The target was a tetrapyrrole biosynthesis uroporphyrinogen III synthase domain-containing protein from Erysiphaceae, the powdery mildew fungi.

Target sequence, possibly a single domain: MSNEIPIIFLKSENTTDDRFQKQFSVIKNGLKFDPCFVPVIEHNFKEAELDLFRKILHKRRIGKEIGSKYGGLIFTSQRAVEAFASLVLEGIENGSGDYHDWPYLQDVPIYSVGPATTRALKAIPLDHALNVRGSESGNGEALASFILSDYSDWYRDWDFKCPLIFVGGERRSDSISKKLMNPNLGLNCIPVVELDVYTTSVIPTFRNNFIKRLNSKMASDIIWVAIFSPSVGEAMIHSLDLLDSRTGRAKPNPPHTNRRIFFAAIGPTTRDFLQKQFGFVVDVCAKKPTAESLEEGIMDYLMNEY

Starting minibinder, 78 residues: MTEDEAIELARRALRKHVPEYPPDLELSADVFPLPGSDDSLMFHFYDDDDRLVGQLYFEGGRARLSLLKGSEFVEDVE

Backbone model:
Amino acid sequence: MSNEIPIIFLKSENTTDDRFQKQFSVIKNGLKFDPCFVPVIEHNFKEAELDLFRKILHKRRIGKEIGSKYGGLIFTSQRAVEAFASLVLEGIENGSGDYHDWPYLQDVPIYSVGPATTRALKAIPLDHALNVRGSESGNGEALASFILSDYSDWYRDWDFKCPLIFVGGERRSDSISKKLMNPNLGLNCIPVVELDVYTTSVIPTFRNNFIKRLNSKMASDIIWVAIFSPSVGEAMIHSLDLLDSRTGRAKPNPPHTNRRIFFAAIGPTTRDFLQKQFGFVVDVCAKKPTAESLEEGIMDYLMNEY
Amino acid sequence: MTEDEAIELARRALRKHVPEYPPDLELSADVFPLPGSDDSLMFHFYDDDDRLVGQLYFEGGRARLSLLKGSEFVEDVE
């Protein structure tokens, strides 16, 4: 208890095996962290877009048959896969007439950015496995490069590249669409139709939940707050009233010997956004976006700066 | 360029280069604005059976039109 250092992770805890929970529960150099989690971001499905996606699936608009307009799907987030899975499960439960073939995707590629998204797609209980491809890509640009080659091969006997449906959220990167529809590709351009099936927003009670958690830890001499994205950092700054109302820039930090709350960013994207947008300087930036690297950075700070 | 203009270009090219198609073939078009450019568009053309029969790439006042297998035509639209 007295040797524990609270660290508040501004994220949802993974339900079965959170790497940050495990990493920060281990005693190192006589120090033990007290890890806890405050969710920041919620995802809400968009019913109008889900209705459109439902109609596309039921009408067999994705495939190689007459009347199909689309040649495959792209997924870069687990939330988008959850939306898709919900529609597939709904179709199974409502007794779709040809449910052995439902959702009628046996002949098309399903592109996935990485292992987590791929696992979520493969977990959908279907009689015929989806043709999941691109899972080693790791990011949108690498996935787009893979698609340019793979999709051309998949449809090599076709005169034109059928559109791909990119299933995602409202605030997605445009890197895939830009690369696939690059004007320099000419006839090799692959049209991308974006379905925004979910919104991403700050949980309405986040500020209250975060302040309550901080107050519950104020018996400790110091508290760490871990920040996992630019938008999370922005929500944190506003929740703690860290901006000068006249300038919109961060108030000057007191000397670290007078502070109780210290901030760590998961990586340079978050660190640089906070500095550029708000002039807010985090105390630690992890060298790699891992629980191990985050802990290493915080421990190094405590040993050398504090 | 509008969808109607794109369809008319496609119809003229079909009549000229693919005489086996009906001269009154109804075409529909889907438009795909190209990211990072305000004036670049891609069109897909569909026949009565929703078969993809062509595409048009519009950039800088120029249309590059491909209809059915193996045909490509370039038109200045301005």
């Amino acid at each position: 208890m007295s040797n524990e250092i609270p660290i508040i992770f501004l994220k949802s805890e993974n339900t079965t095996d959170d790497r940050f929970q495990k990493q920060f529960s281990v005693i190192k150099n006589g120090l033990k962290f007290d890890p806890c989690f405050v969710p920041v971001i919620e995802h809400n499905f968009k019913e109008a877009e889900l209705d459109l996606f439902r109609k596309i699936l039921h009408k067999r608009r994705i495939g190689k048959e007459i009347g199909s307009k689309y040649g495959g799907l792209i997924f870069t987030s687990q939330r988008a896969v959850e939306a898709f899975a919900s529609l597939v499960l709904e179709g199974i439960e409502n007794g779709s007439g040809d449910y052995h073939d439902w959702p009628y995707l046996q002949d098309v590629p399903i592109y996935s950015v990485g292992p987590a998204t791929t696992r979520a797609l493969k977990a959908i209980p279907l009689d015929h496995a989806l043709n999941v491809r691109g899972s080693e890509s790791g990011n949108g640009e690498a996935l787009a490069s893979f698609i340019l080659s793979d999709y051309s091969d998949w449809y090599r006997d076709w005169d034109f590249k059928c559109p791909l449906i990119f299933v995602g959220g409202e605030r997605r990167s445009d890197s895939i669409s830009k690369k696939l529809m690059n004007p320099n590709l000419g006839l090799n351009c692959i049209p991308v139709v974006e379905l925004d099936v979910y919104t991403t927003s700050v949980i309405p009670t986040f500020r209250n939940n975060f302040i309550k958690r901080l107050n519950s830890k104020m018996a400790s001499d110091i508290i760490w707050v871990a920040i996992f994205s630019p938008s999370v950092g922005e929500a944190m700054i506003h929740s703690l009233d860290l901006l000068d109302s006249r300038t919109g820039r961060a108030k000057p930090n007191p000397p670290h010997t007078n502070r109780r709350i210290f901030f760590a960013a998961i990586g340079p994207t978050t660190r640089d956004f906070l500095q550029k947008q708000f002039g807010f300087v985090v105390d630690v930036c992890a060298k790699k976006p891992t629980a191990e690297s985050l802990e290493e950075g915080i421990m190094d700070y405590l040993m050398n700066e504090y | 360029m509008t969808e109607d203009e794109a369809i008319e270009l496609a119809r003229r090219a079909l009549r000229k280069h693919v005489p086996e198609y009906p001269p009154d073939l109804e075409l529909s078009a889907d438009v795909f604005p190209l990211p990072g450019s305000d004036d670049s568009l891609m069109f897909h053309f569909y026949d009565d059976d929703d078969r993809l029969v062509g595409q048009l790439y519009f950039e800088g006042g120029r249309a590059r039109l491909s209809l059915l297998k193996g045909s490509e035509f370039v038109e200045d639209v301005e």

The site included a largely nonpolar surface formed by target Phe160, Pro163, Met181, Pro191 and Val193. The binder covered it with a β-sheet and adjoining loops, while its Asp30 formed a salt bridge with target Lys69. All structures and outcomes described here were computed, not measured.

## Step 1: F32E and P33Y

With F32E and P33Y in the binder's first strand, the complex was predicted to form far less readily. Phe32 had rested against target Pro163, Pro191 and Val193, while Pro33 grazed target Met181. The variant could not be placed reliably. A charge on that nonpolar patch was plausibly costly, although either mutation could have been responsible.

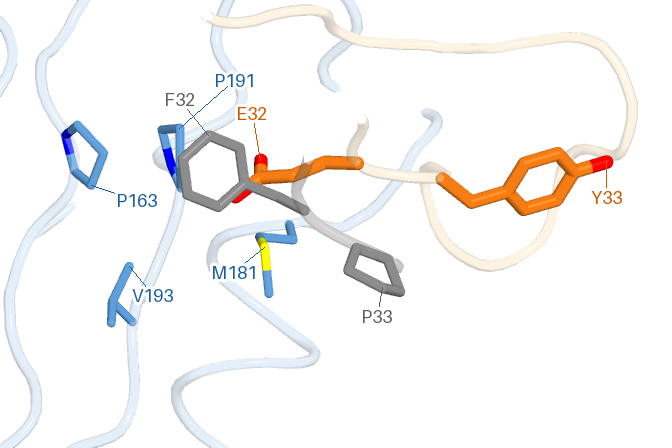
F32E and P33Y beside target Pro163, Met181, Pro191 and Val193, with old side chains gray, new ones orange and target residues blue. In every panel, a dashed line is a polar contact in that particular model; the text counts only contacts that most of the models share.

## Step 2: F32M and G54W

Applied to the starting design, F32M and G54W strongly disfavored predicted binding, and no dependable pose emerged. Methionine kept position 32 nonpolar but lacked the flat ring. Gly54, in the third strand, had lain just within reach of target Phe160, where tryptophan may not have fitted.

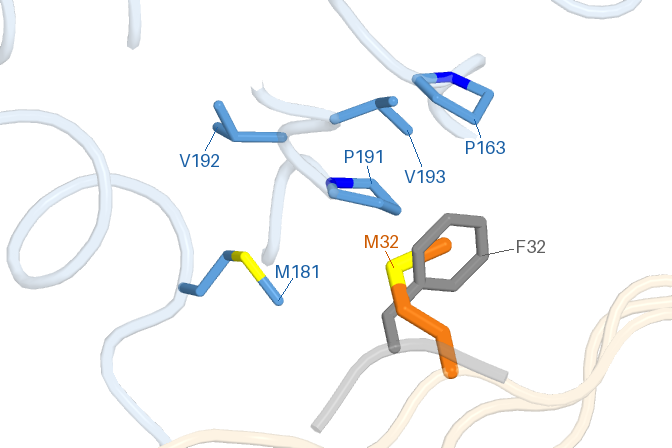
F32M laid onto the earlier pose, beside target Pro163, Met181, Pro191 and Val193.

## Step 3: Q55D

The Q55D variant was expected to bind far more weakly than the starting design. Gln55, in the third strand, had leaned on target Phe160 and Leu187. With aspartate the binding geometry became uncertain, suggesting that a short, charged side chain suited these hydrophobic neighbors poorly.

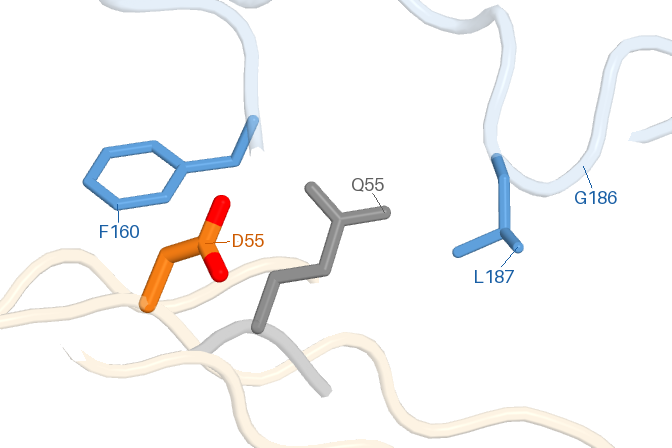
Q55D near target Phe160, Gly186 and Leu187.

## Step 4: M42H and L52Y

For M42H with L52Y, the prediction was a much looser binder. Met42, in the second strand, had contacted target Cys189 and Pro191, and the binder's loop residue Leu52 had met target Phe160. More polar rings may have fitted these surfaces badly, but no trustworthy structure showed how.

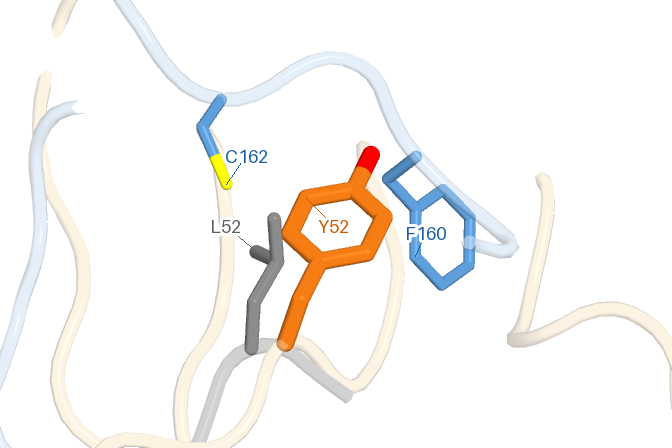
L52Y laid onto the earlier pose, near target Phe160 and Cys162.

## Step 5: Q55S

Q55S made the modelled binder neither tighter nor looser, so the starting design was retained. Serine still touched target Phe160 but no longer reached Leu187, while binder Leu34 gained contact with target Pro183 and Cys189. Glutamine's full length appeared dispensable.

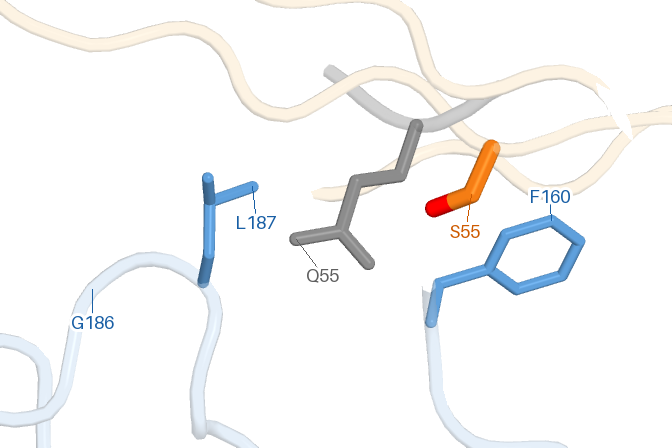
Q55S near target Phe160, Gly186 and Leu187.

## Step 6: Q55R

When the binder underwent Q55R, its complex was predicted to form far more readily. Arginine kept the contact with target Phe160, gave up Leu187 and hydrogen-bonded to the backbone of Asp159. Its long stem and charged tip probably suited a loop that was both aromatic and acidic.

The pose also shifted: binder Leu34 and Ser37 met target Pro183, while binder Met42 left target Cys189 and Pro191. Q55R was carried forward in the best design so far.

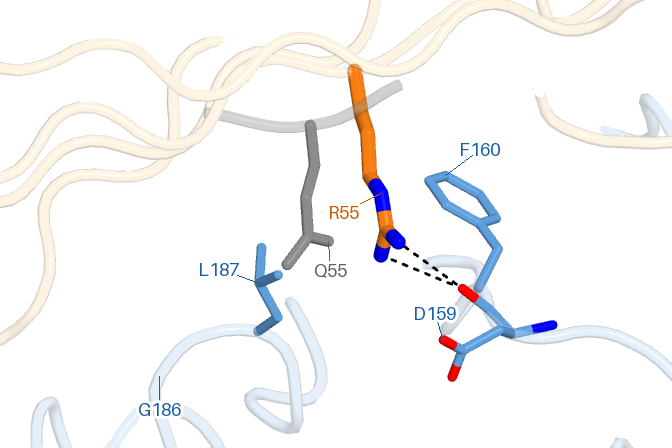
Q55R near target Asp159, Phe160, Gly186 and Leu187.

## Step 7: E72K

Applied to the best design so far, E72K strongly disfavored computed binding. Glu72, in the fifth strand, had no lasting target contact, and lysine only brushed target Asp159. Binder Leu34 lost its contacts with target Met181 and Cys189, but others formed, so the contacts did not readily explain the penalty.

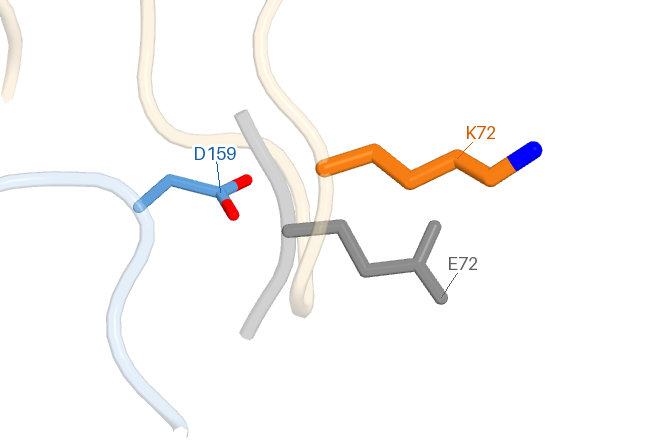
E72K near target Asp159, with the old binder laid onto the new pose.

## Step 8: E75L

The E75L variant was expected to bind about as tightly as the best design so far, and was not kept. Glu75, also in the fifth strand, had sat near the like charge of target Asp159. Leucine removed that pairing but found no partner, and binder Phe73 lost contact with target Trp158.

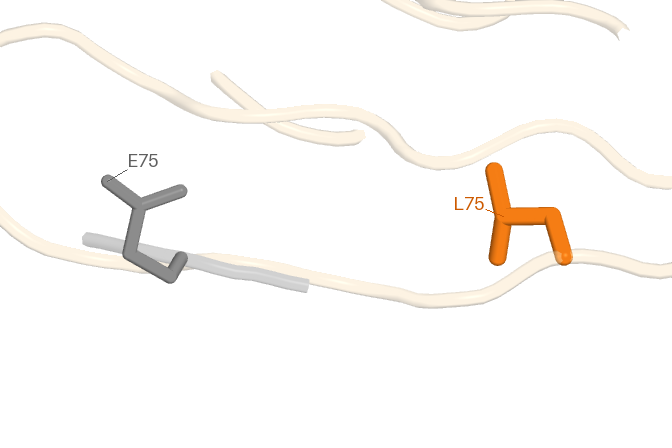
E75L, with the old binder laid onto the new pose and no target residue close enough to draw.

## Step 9: P33L and L52Q

For P33L with L52Q, predicted binding was much looser. Position 33 still only grazed target Met181. Leu52 had touched target Gly67 and Phe160, its backbone hydrogen-bonded to that of Gly67, whereas glutamine retained only Phe160. Binder Asp50 also lost its salt bridge to target Lys69, suggesting that the binder loop had become less well seated.

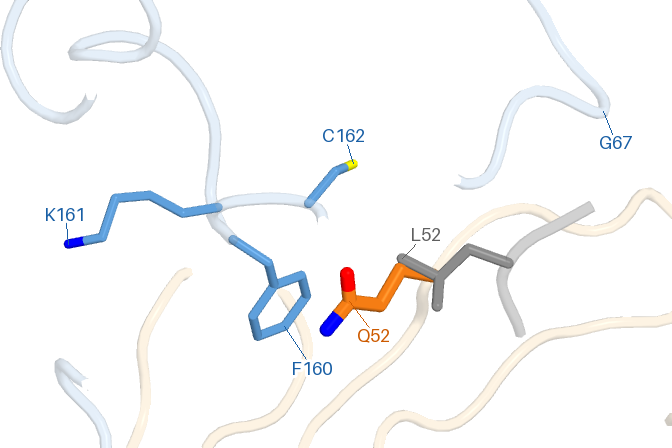
L52Q near target Gly67, Phe160, Lys161 and Cys162.

## Step 10: R51N and L52H

R51N and L52H together made the modelled binder far looser. Asparagine lost the salt bridge from Arg51 to target Glu65 and the hydrogen bond to the target's Ile66 backbone. Histidine touched target Phe160 and Cys162 but lacked the backbone bond to Gly67. Either change could have weakened this loop's hold.

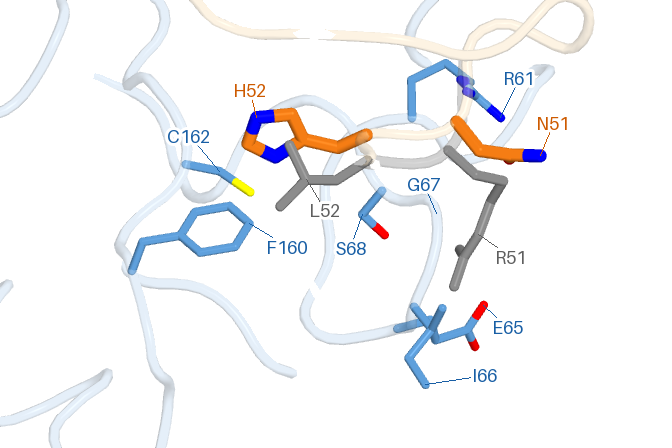
R51N and L52H near target Glu65, Ile66, Gly67, Phe160 and Cys162.

## Step 11: F32L and Y46W

With F32L and Y46W, the complex was predicted to form far less readily, and its arrangement was uncertain. Leucine offered less surface to the target patch that Phe32 had covered. Tryptophan added bulk in the second strand, where Tyr46 had lain against target Lys69. Their effects could not be separated.

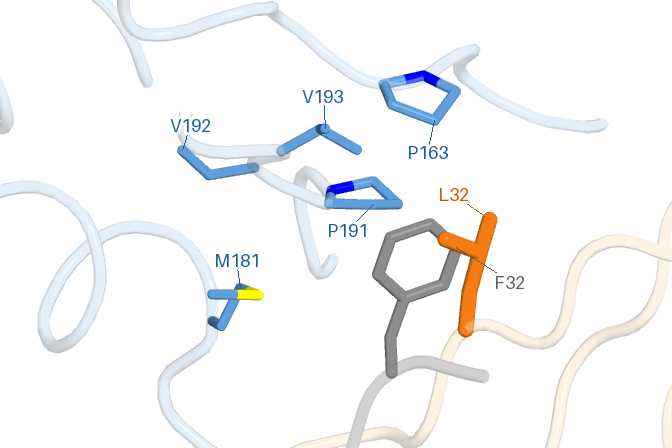
F32L beside target Pro163, Met181, Pro191 and Val193.

## Step 12: D30E

Applied to the best design so far, D30E disfavored predicted binding. The first-strand salt bridge to target Lys69 disappeared, and glutamate merely skimmed that lysine and target Val193. Because the charge was unchanged, the extra methylene probably misplaced the carboxylate.

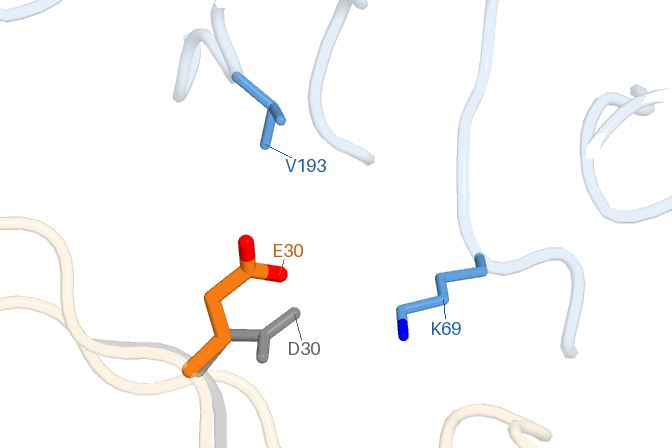
D30E near target Lys69 and Val193.

## Step 13: P35L and D49E

The variant with the loop mutations P35L and D49E was expected to bind about as tightly as the best design so far. Leu35 kept proline's contacts with target Lys178 and Met181, adding Ser177 and a backbone hydrogen bond to Met181. Glu49 gained a backbone hydrogen bond to target Arg61. However, binder Arg51 lost its salt bridge to target Glu65, perhaps offsetting these gains. Neither mutation was kept.

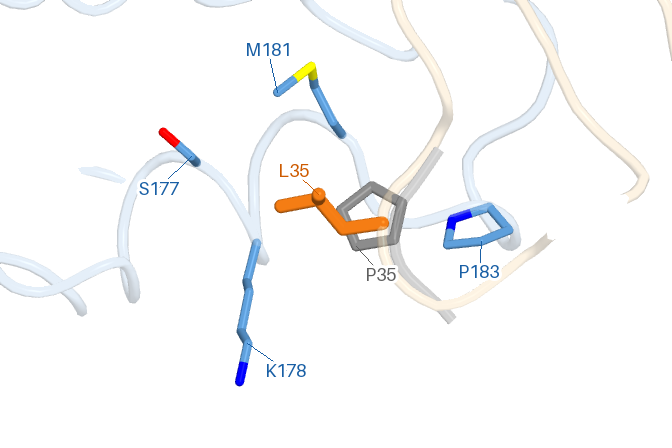
P35L near target Ser177, Lys178, Met181 and Pro183.

## Step 14: D49E and R55K

For D49E with R55K, the prediction was a looser binder. Glu49 only brushed target Ile66 and Gly67. Lys55 still touched target Phe160 but bonded to the backbone of Leu187 instead of Asp159. Since D49E had been tolerated alongside P35L, lysine was the likelier cause, suggesting that charge alone could not replace arginine.

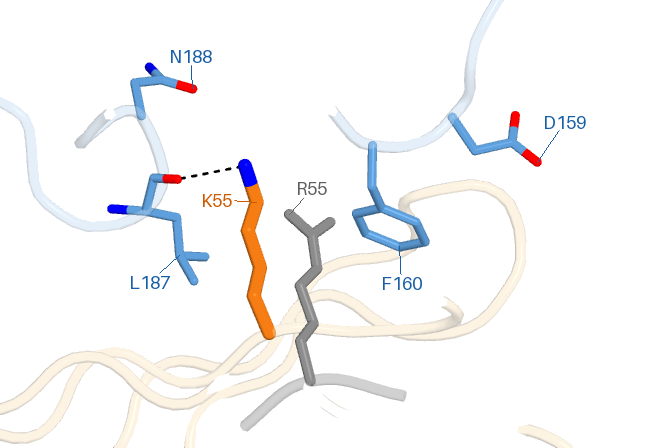
R55K near target Asp159, Phe160, Leu187 and Asn188.

## Step 15: D49K and F73Q

D49K and F73Q made the modelled binder much looser. Phe73, in the fifth strand, had nestled against target Trp158 and Phe160, whereas glutamine made no persistent contact. Lys49 put a positive charge near target Arg61, and binder Arg51 and Leu52 lost their polar bonds to the target. Both mutations may have contributed.

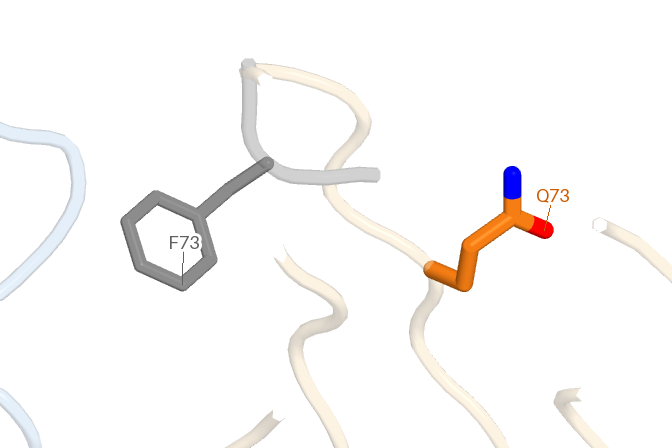
F73Q, with the old binder laid onto the new pose and no target residue close enough to draw.

## Step 16: D50E and E75R

With D50E and E75R, the complex was predicted to form more readily, and both were kept. Glu50 preserved aspartate's salt bridges to target Arg61 and Lys69, while Arg75 formed a new one with target Asp159. Binder Ser66 also hydrogen-bonded to that aspartate, and binder Leu52 reached target Trp158. Given the neutral result of E75L, adding an attraction may have mattered more than removing a repulsion, although neither mutation was tried alone.

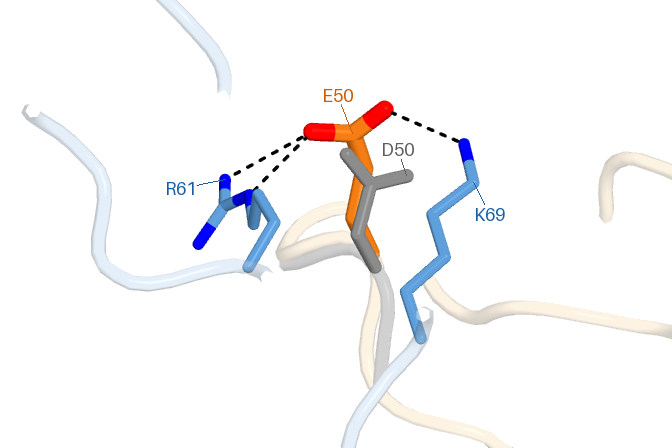
D50E near target Arg61 and Lys69.

## What the target wanted

The best design overall carried D50E, Q55R and E75R. It was predicted to bind far better than the start, with a confidently modelled interface.

Final sequence: MTEDEAIELARRALRKHVPEYPPDLELSADVFPLPGSDDSLMFHFYDDDERLVGRLYFEGGRARLSLLKGSEFVRDVE

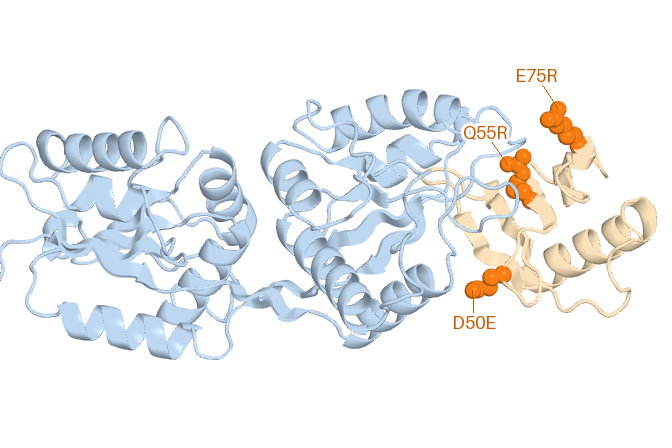
The final complex, with the target pale blue, the binder pale orange and the D50E, Q55R and E75R side chains as orange spheres.

The predictions favored a nonpolar center: binder Phe32 on target Pro163, Pro191 and Val193, binder Leu34 by target Met181, and binder Leu52 and Phe73 against target Trp158 and Phe160. Every replacement of Phe32, Leu52 or Phe73 fared far worse, though always alongside another mutation.

Around that center they favored well-placed charges. Binder Asp30 and an acid at position 50 paired with target Lys69, binder Arg51 with target Glu65, and binder Arg75 with target Asp159. Arginine at position 55, against target Phe160, gave the clearest gain, although its hydrogen bond to the target backbone was absent from the final model. The predictions argued against aspartate at binder position 55, a longer acid at 30 and lysine at 72.